Minibinder variants against Arabidopsis VPS28 homolog 1

The target was vacuolar protein sorting-associated protein 28 homolog 1 from Arabidopsis thaliana.

Target sequence: MEVKLWNDKREREMYENFAELYAIIKATEKLEKAYIRDLISPSEYETECQKLIVHFKTLSASLKDMVPNIERFAETYKMDCSAAVYRLVTSGVPATVEHRAAASASTSSSASVVAECVQNFITSMDSLKLNMVAVDQVYPLLSDLSASLNKLSILPPDFEGKIKMKEWLLRLSKMGASDELTEQQARQLHFDLESSYNSFMAALPNAGN

Starting binder sequence: QTLLWQMIDLTADLLRKLQDKSLSPKEMQQIKDDFYNEFRPLVMAYFIQEARAARAVGKATDRQRGLLN

This is the structural model for those sequences.
């Protein structure tokens, strides 16, 4: 047995720190796999993952000079812990937190575009009820509606509202600005707007993709 | 703009509620109807607020032009 009494303390502390880093990475990998496999609740996962992340940040900061690249450390020790390395190094937050942030950003962005669409539908339908039937009054409303529908990527390209509003815009573009929709045209446009609104609202449960 | 944020908040709430897979068709329709009834008055209020803002900007612009002449 070889004993390095004079330098063993510093070398022992370094080895212990490397073992602790190895253990954190392995524990994180096991935790990530348990979460993906539904073996742990999202709440329990988040609590344990946050503890590992905090411990990792403290330890990795103290080891920065000796282990500047955690990914290379994992390769050197053949750890096969890609989920852990992503979680600890790239993401820095638990998957539950990351998903909530992404969902909130996507929902907020989608909510803004959906709100614009609903506003344009309501404005168009209410304007027709108020007998605003001149081409120069109707065209901007339908143009704004069509533009907002095109922003909403969850709607298919052949969504009824997109097709109908393009057809109406083409029809209006062939009329004079002061021309008025006939009573029949206004009734048809109102029907097309209501039908398109109902189809739009039916499409929203799929917005959660 | 407070009204715009209210409309976006109502819409975010709608989208969150519609993600509940246990909803019946009747429950989904009620949620959509409630949303419409809350959202539509905000659209009217927003339109009025925007029209007032446009008139205020126009008045300031006319006054600025007068001072430059």
């Amino acid at each position: 047995m070889e004993v390095k009494l004079w330098n063993d303390k510093r070398e022992r502390e370094m080895y212990e720190n490397f073992a602790e880093l190895y253990a954190i990475i392995k524990a994180t990998e096991k935790l990530e796999k348990a979460y993906i496999r539904d073996l742990i609740s999202p709440s329990e996962y988040e609590t344990e993952c946050q503890k590992l992340i905090v411990h990792f940040k403290t330890l990795s900061a103290s080891l920065k000079d000796m282990v500047p690249n955690i990914e290379r450390f994992a390769e050197t020790y053949k750890m096969d812990c890609s989920a852990a390395v992503y979680r600890l190094v790239t993401s820095g937050v638990p998957a539950t937190v990351e998903h909530r942030a992404a969902a909130s950003a996507s929902t907020s962005s989608s909510a803004s575009v959906v709100a614009e669409c609903v506003q344009n539908f309501i404005t168009s339908m209410d304007s027709l009820k108020l007998n605003m039937v001149a081409v120069d009054q109707v065209y901007p409303l339908l143009s704004d509606l069509s533009a907002s529908l095109n922003k909403l990527s969850i709607l298919p390209p052949d969504f009824e509202g997109k097709i109908k509003m393009k057809e109406w815009l083409l029809r209006l573009s062939k009329m004079g600005a002061s021309d008025e929709l006939t009573e029949q045209q206004a009734r048809q446009l109102h029907f097309d707007l209501e039908s398109s609104y109902n189809s739009f609202m039916a499409a929203l449960p799929n917005a959660g993709n | 703009q407070t009204l715009l944020w209210q409309m976006i908040d109502l819409t975010a709430d709608l989208l969150r509620k519609l993600q509940d897979k246990s909803l019946s068709p009747k429950e989904m329709q009620q949620i959509k109807d409630d949303f419409y009834n809350e959202f539509r008055p905000l659209v009217m209020a927003y339109f009025i607020q925007e029209a007032r803002a446009a008139r205020a900007v126009g008045k300031a612009t006319d006054r600025q032009r007068g001072l430059l002449n």

Nothing was measured experimentally; structures and binding outcomes alike were computed predictions.

The first candidate was p.Ile8Met + p.Gln19Ser, in binder helix 1. Ile8 had rested against target Ser112, while Gln19 had no consistent partner. The predicted interface was worse than that of the start, which remained the working design. Met8 touched target Ala111 and Ser112, Ser19 grazed target Gly208, and the binder shifted. The longer methionine may have fitted poorly, but neither change was tested alone.

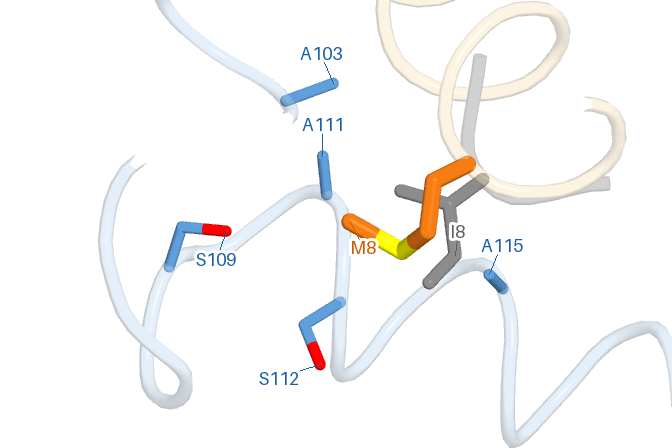
The p.Ile8Met site, with the old side chain gray, the new one orange, and target residues including Ala111, Ser112 and Ala115 blue. These views use one predicted model apiece and draw its polar contacts as dashes; the text follows the consensus of the predictions, so the two can differ.

Next, p.Thr11Leu replaced a helix 1 threonine lying against target Ala111, Val114 and Ala115. Introducing it brought a large decline in predicted binding, and it was dropped. The binder could not be placed reliably, suggesting too little room here for leucine.

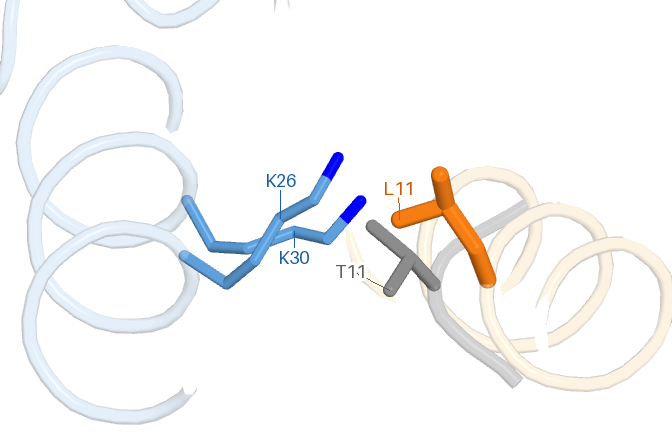
Overlay for p.Thr11Leu, with target Lys26 and Lys30.

In helix 2, p.Lys32Glu reversed the charge of a lysine that touched target Met201 and hydrogen-bonded to its backbone. This candidate fell far short of the working design in modelled binding and was discarded. Glu32 still touched Met201, but the bond disappeared and the binder moved. A negative side chain probably suited the backbone carbonyls near this target helix's end poorly.

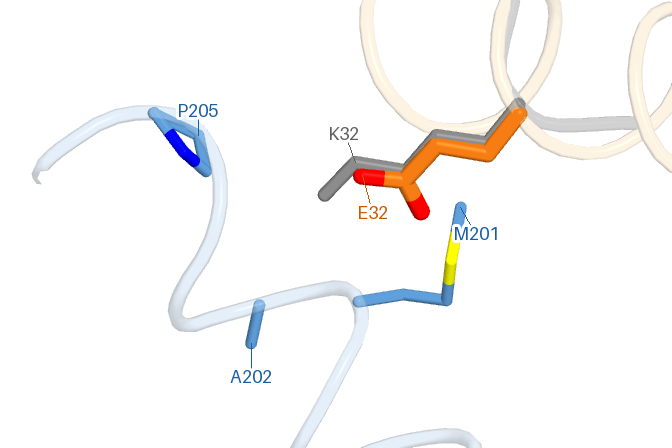
The p.Lys32Glu site, with target Met201, Ala202 and Pro205.

The candidate p.Leu15Trp + p.Phe35Leu altered binder helices 1 and 2. Leu15 had contacted target Ala111 and Leu204, and Phe35 had met target Val118. Its computed interface was far worse, and the working design stood. No dependable binding arrangement emerged. Crowding by tryptophan, lost aromatic packing, or both could have been responsible.

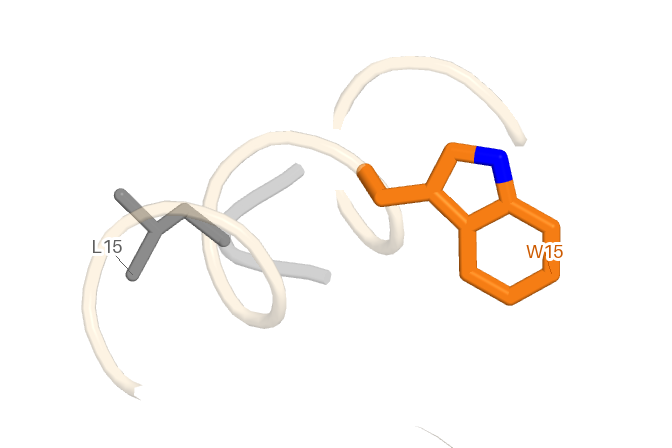
Overlay for p.Leu15Trp, with no target residue close enough to draw.

The change p.Gln49Glu affected a helix 2 residue without a lasting target contact. It produced essentially no shift in expected binding and was not kept. Glu49 also lacked a partner, which probably explained the tolerance, although binder Gln19 and Lys21 gained hydrogen bonds to the backbone of target Gly208.

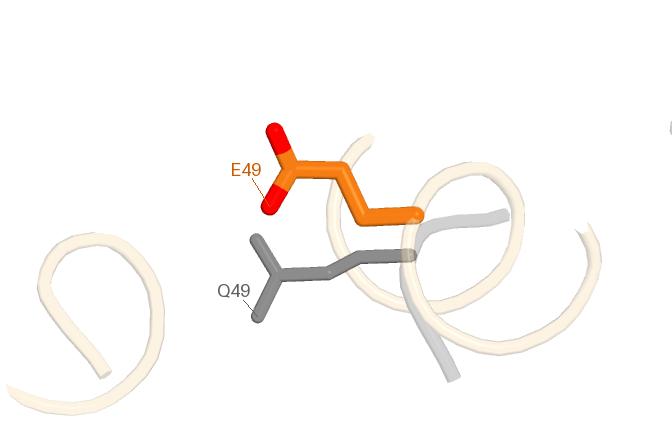
The p.Gln49Glu site, with no target residue in drawing range.

In helix 3, p.Arg63Phe replaced an arginine that had no settled contact with the target. This binder roughly matched the working design in predicted binding and was set aside. Phe63 lay against target Leu130 and Met132 in a shifted pose. Those nonpolar partners suit an aromatic ring, so the contacts did not explain the absence of a gain.

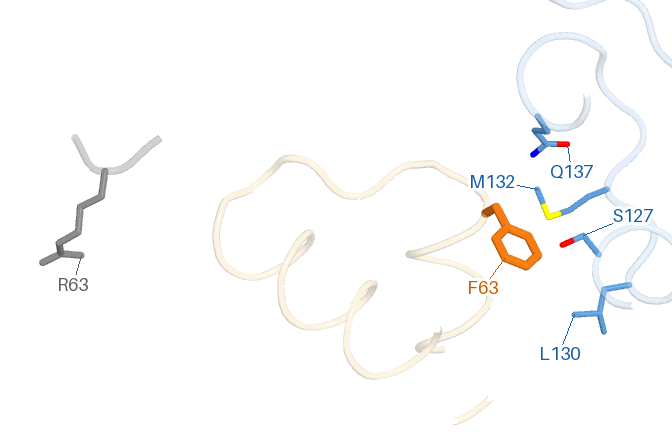
Overlay for p.Arg63Phe, with target Ser127, Leu130, Met132 and Gln137.

The pair p.Phe39Tyr + p.Val43Ile enlarged two helix 2 residues. Both had touched target Gln119 and Ile122, and Phe39 also reached target Ala115 and Val118. The modelled interface was much worse than the working design's, and neither change was retained. Tyr39 hydrogen-bonded to the Ala115 backbone but lost Ile122, while Ile43 kept valine's partners. The binder shifted, perhaps to accommodate the hydroxyl or the combined bulk.

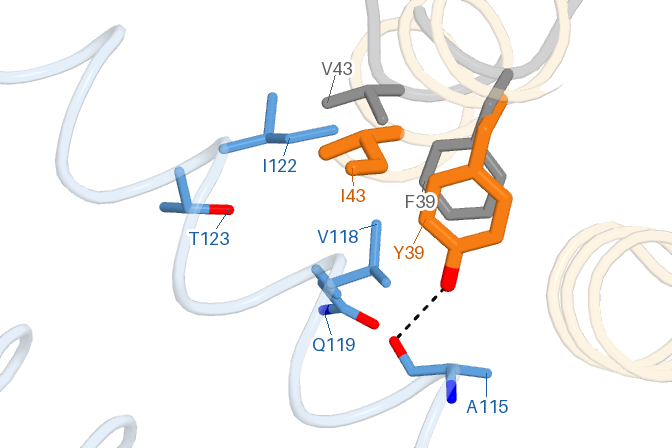
Overlay for p.Phe39Tyr + p.Val43Ile, with target Ala115, Val118, Gln119 and Ile122.

With p.Tyr36Ile, helix 2 gave up a ring that leaned on target Ile122 and Tyr197. Predicted binding declined, so tyrosine stayed. Ile36 reached only Ile122, and the pose changed, bringing binder Leu67 against target Thr123, Met132 and Leu141. The shorter side chain apparently could not replace the contact between aromatic rings.

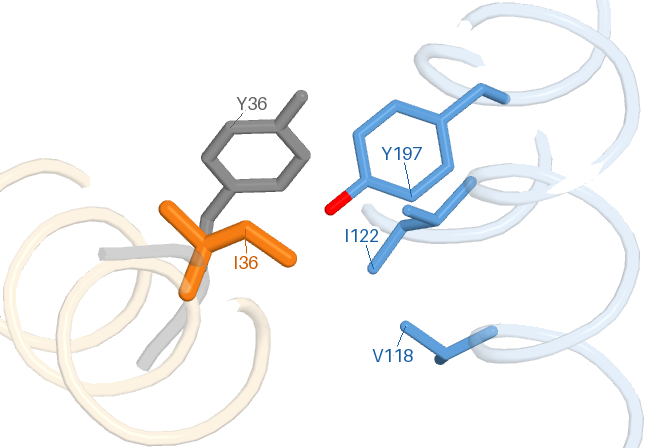
The p.Tyr36Ile site, with target Val118, Ile122 and Tyr197.

Also in helix 2 came p.Met28Arg + p.Lys32Phe. Met28 had brushed target Pro205, while Lys32 touched target Met201 and bonded to its backbone. The candidate underperformed the working design in computed binding and was dropped. Arg28 skimmed target Ala202 and Pro205, and Phe32 met Met201 without the hydrogen bond. Losing lysine's charged tip may have mattered, though the two effects could not be separated.

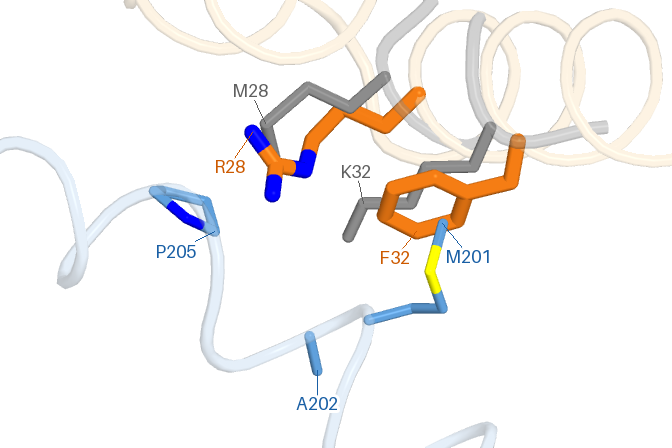
The p.Met28Arg + p.Lys32Phe sites, with target Met201, Ala202 and Pro205.

The change p.Trp5Glu replaced a helix 1 tryptophan with no regular target partner. The predicted interface was slightly better, and this became the working design. Glu5 made no stable contact either, but the binder repositioned and its Arg16 met target His99. Any benefit was probably indirect.

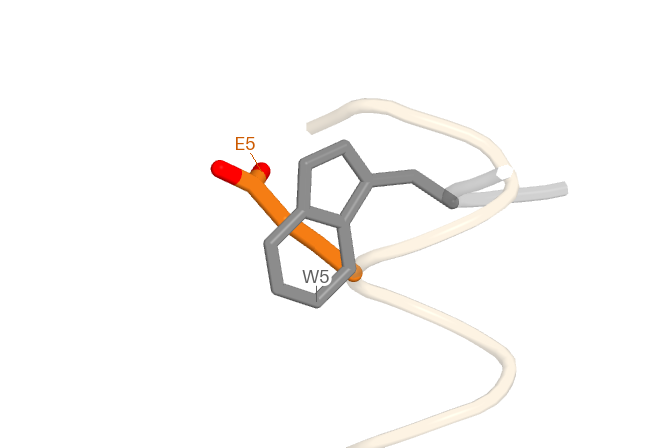
The p.Trp5Glu site, with no target residue near enough to show.

On that background, p.Phe47Arg + p.Arg63Tyr altered helices 2 and 3. By then Phe47 touched target Gln119 and Thr123, while Arg63 hydrogen-bonded to target Ser127 and lay against target Met132 and Leu141. The pair improved expected binding, and both changes were carried forward. Arg47 hydrogen-bonded to target Asn120 and Thr123, and Tyr63 settled against target Thr123, Met132 and Leu141. Matching a hydrogen-bond donor to polar residues and a ring to a largely nonpolar patch plausibly helped. The gain came even though binder Lys32 lost its hydrogen bond and like charges drew close, binder Arg40 to target Lys129 and binder Asp62 to target Asp136.

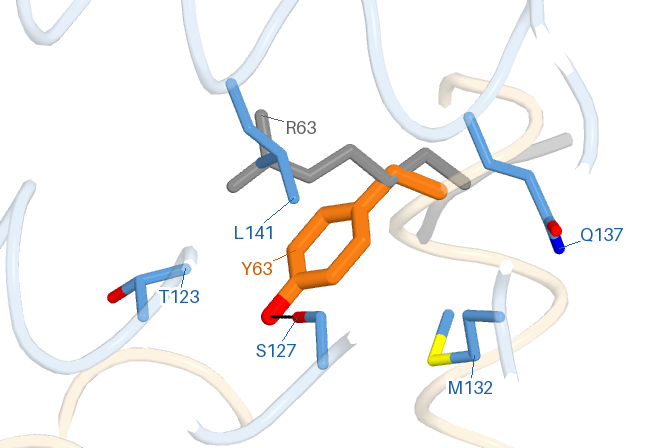
Overlay for p.Arg63Tyr, with target Thr123, Ser127, Met132, Gln137 and Leu141.

The reversal p.Tyr63Arg removed the helix 3 ring from target Thr123, Met132 and Leu141 while keeping binder Arg47. This candidate was predicted to bind less well than the working design, so Tyr63 remained. Arg63 found no steady partner, and Arg47 lost its bond to target Asn120. Tyrosine therefore seemed to contribute in its own right, perhaps also by holding the neighbouring contacts in place.

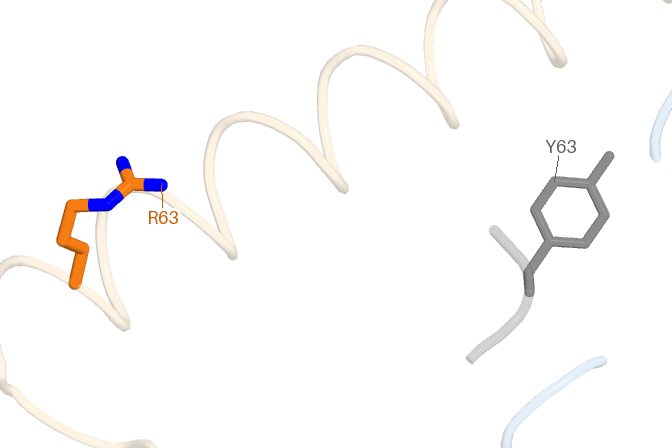
Overlay for p.Tyr63Arg, with no target residue in drawing range.

Next, p.Asp62Pro replaced the helix 3 aspartate that sat against the likewise negative target Asp136. The computed interface was better, and the change joined the working design. Pro62 still touched Asp136, and a backbone hydrogen bond linked it to target Gln137. Binder Tyr63 also reached Gln137, and binder Leu67 met target Met132. Relief of charge repulsion was a likely reason, possibly aided by proline's rigidity.

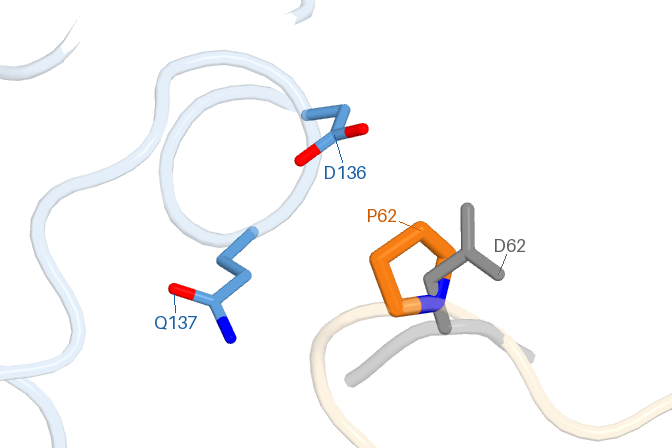
The p.Asp62Pro site, with target Asp136 and Gln137.

The change p.Phe39Ala removed the helix 2 ring contacting target Ala115, Val118, Gln119 and Ile122. Predicted binding hardly moved, and the working design kept phenylalanine. Ala39 only grazed Ile122, while binder Met7 reached target Val118 and binder Arg16 hydrogen-bonded to the backbone of target Ile36. These contacts may have compensated, but they did not clearly explain why so much packing was dispensable.

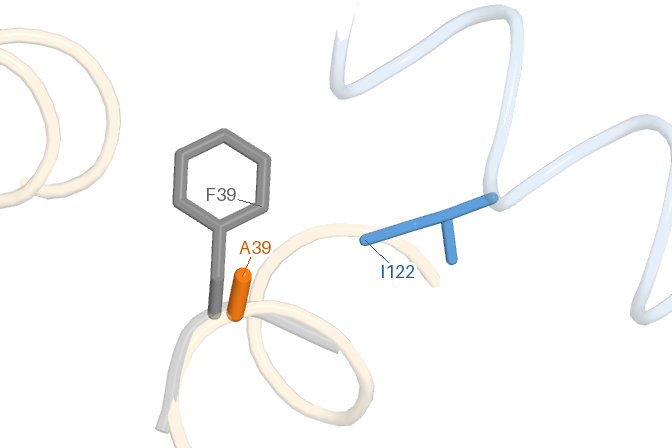
Overlay for p.Phe39Ala, with target Ile122.

The best design overall carried p.Trp5Glu + p.Phe47Arg + p.Asp62Pro + p.Arg63Tyr. It ranked far above the start in predicted binding, with a confidently modelled interface.

Final binder sequence: QTLLEQMIDLTADLLRKLQDKSLSPKEMQQIKDDFYNEFRPLVMAYRIQEARAARAVGKATPYQRGLLN

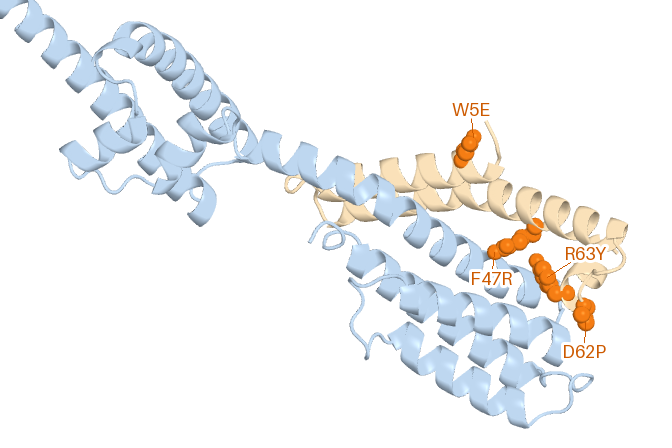
The whole final complex, with the target pale blue, the binder pale orange, and side chains that differ from the start as orange spheres.

Against this target, the predictions favored a closely fitted, mostly nonpolar binder face. In helix 1, that meant a small Thr11 against target Ala111, Val114 and Ala115, with Leu15 and Leu18 on target Leu204. In helix 2, it meant an aromatic Tyr36 reaching target Tyr197, with Phe35, Phe39 and Val43 covering the patch around target Val118 and Ile122, although position 39 tolerated alanine. Around this face, binder Lys32 was preferred beside target Met201, and binder Arg40, never varied, formed a salt bridge with target Asp126. Binder Arg47 bonded to target Asn120 and Thr123, though its own contribution was not isolated. In helix 3, the predictions favored uncharged Pro62 beside target Asp136 and Tyr63 on target Met132 and Leu141.

They disfavored leucine at binder position 11, an acid at 32 or 62, and loss of the ring at 36 or 63. Extra bulk at 15, 39 and 43 also looked risky, although that evidence came only from paired changes.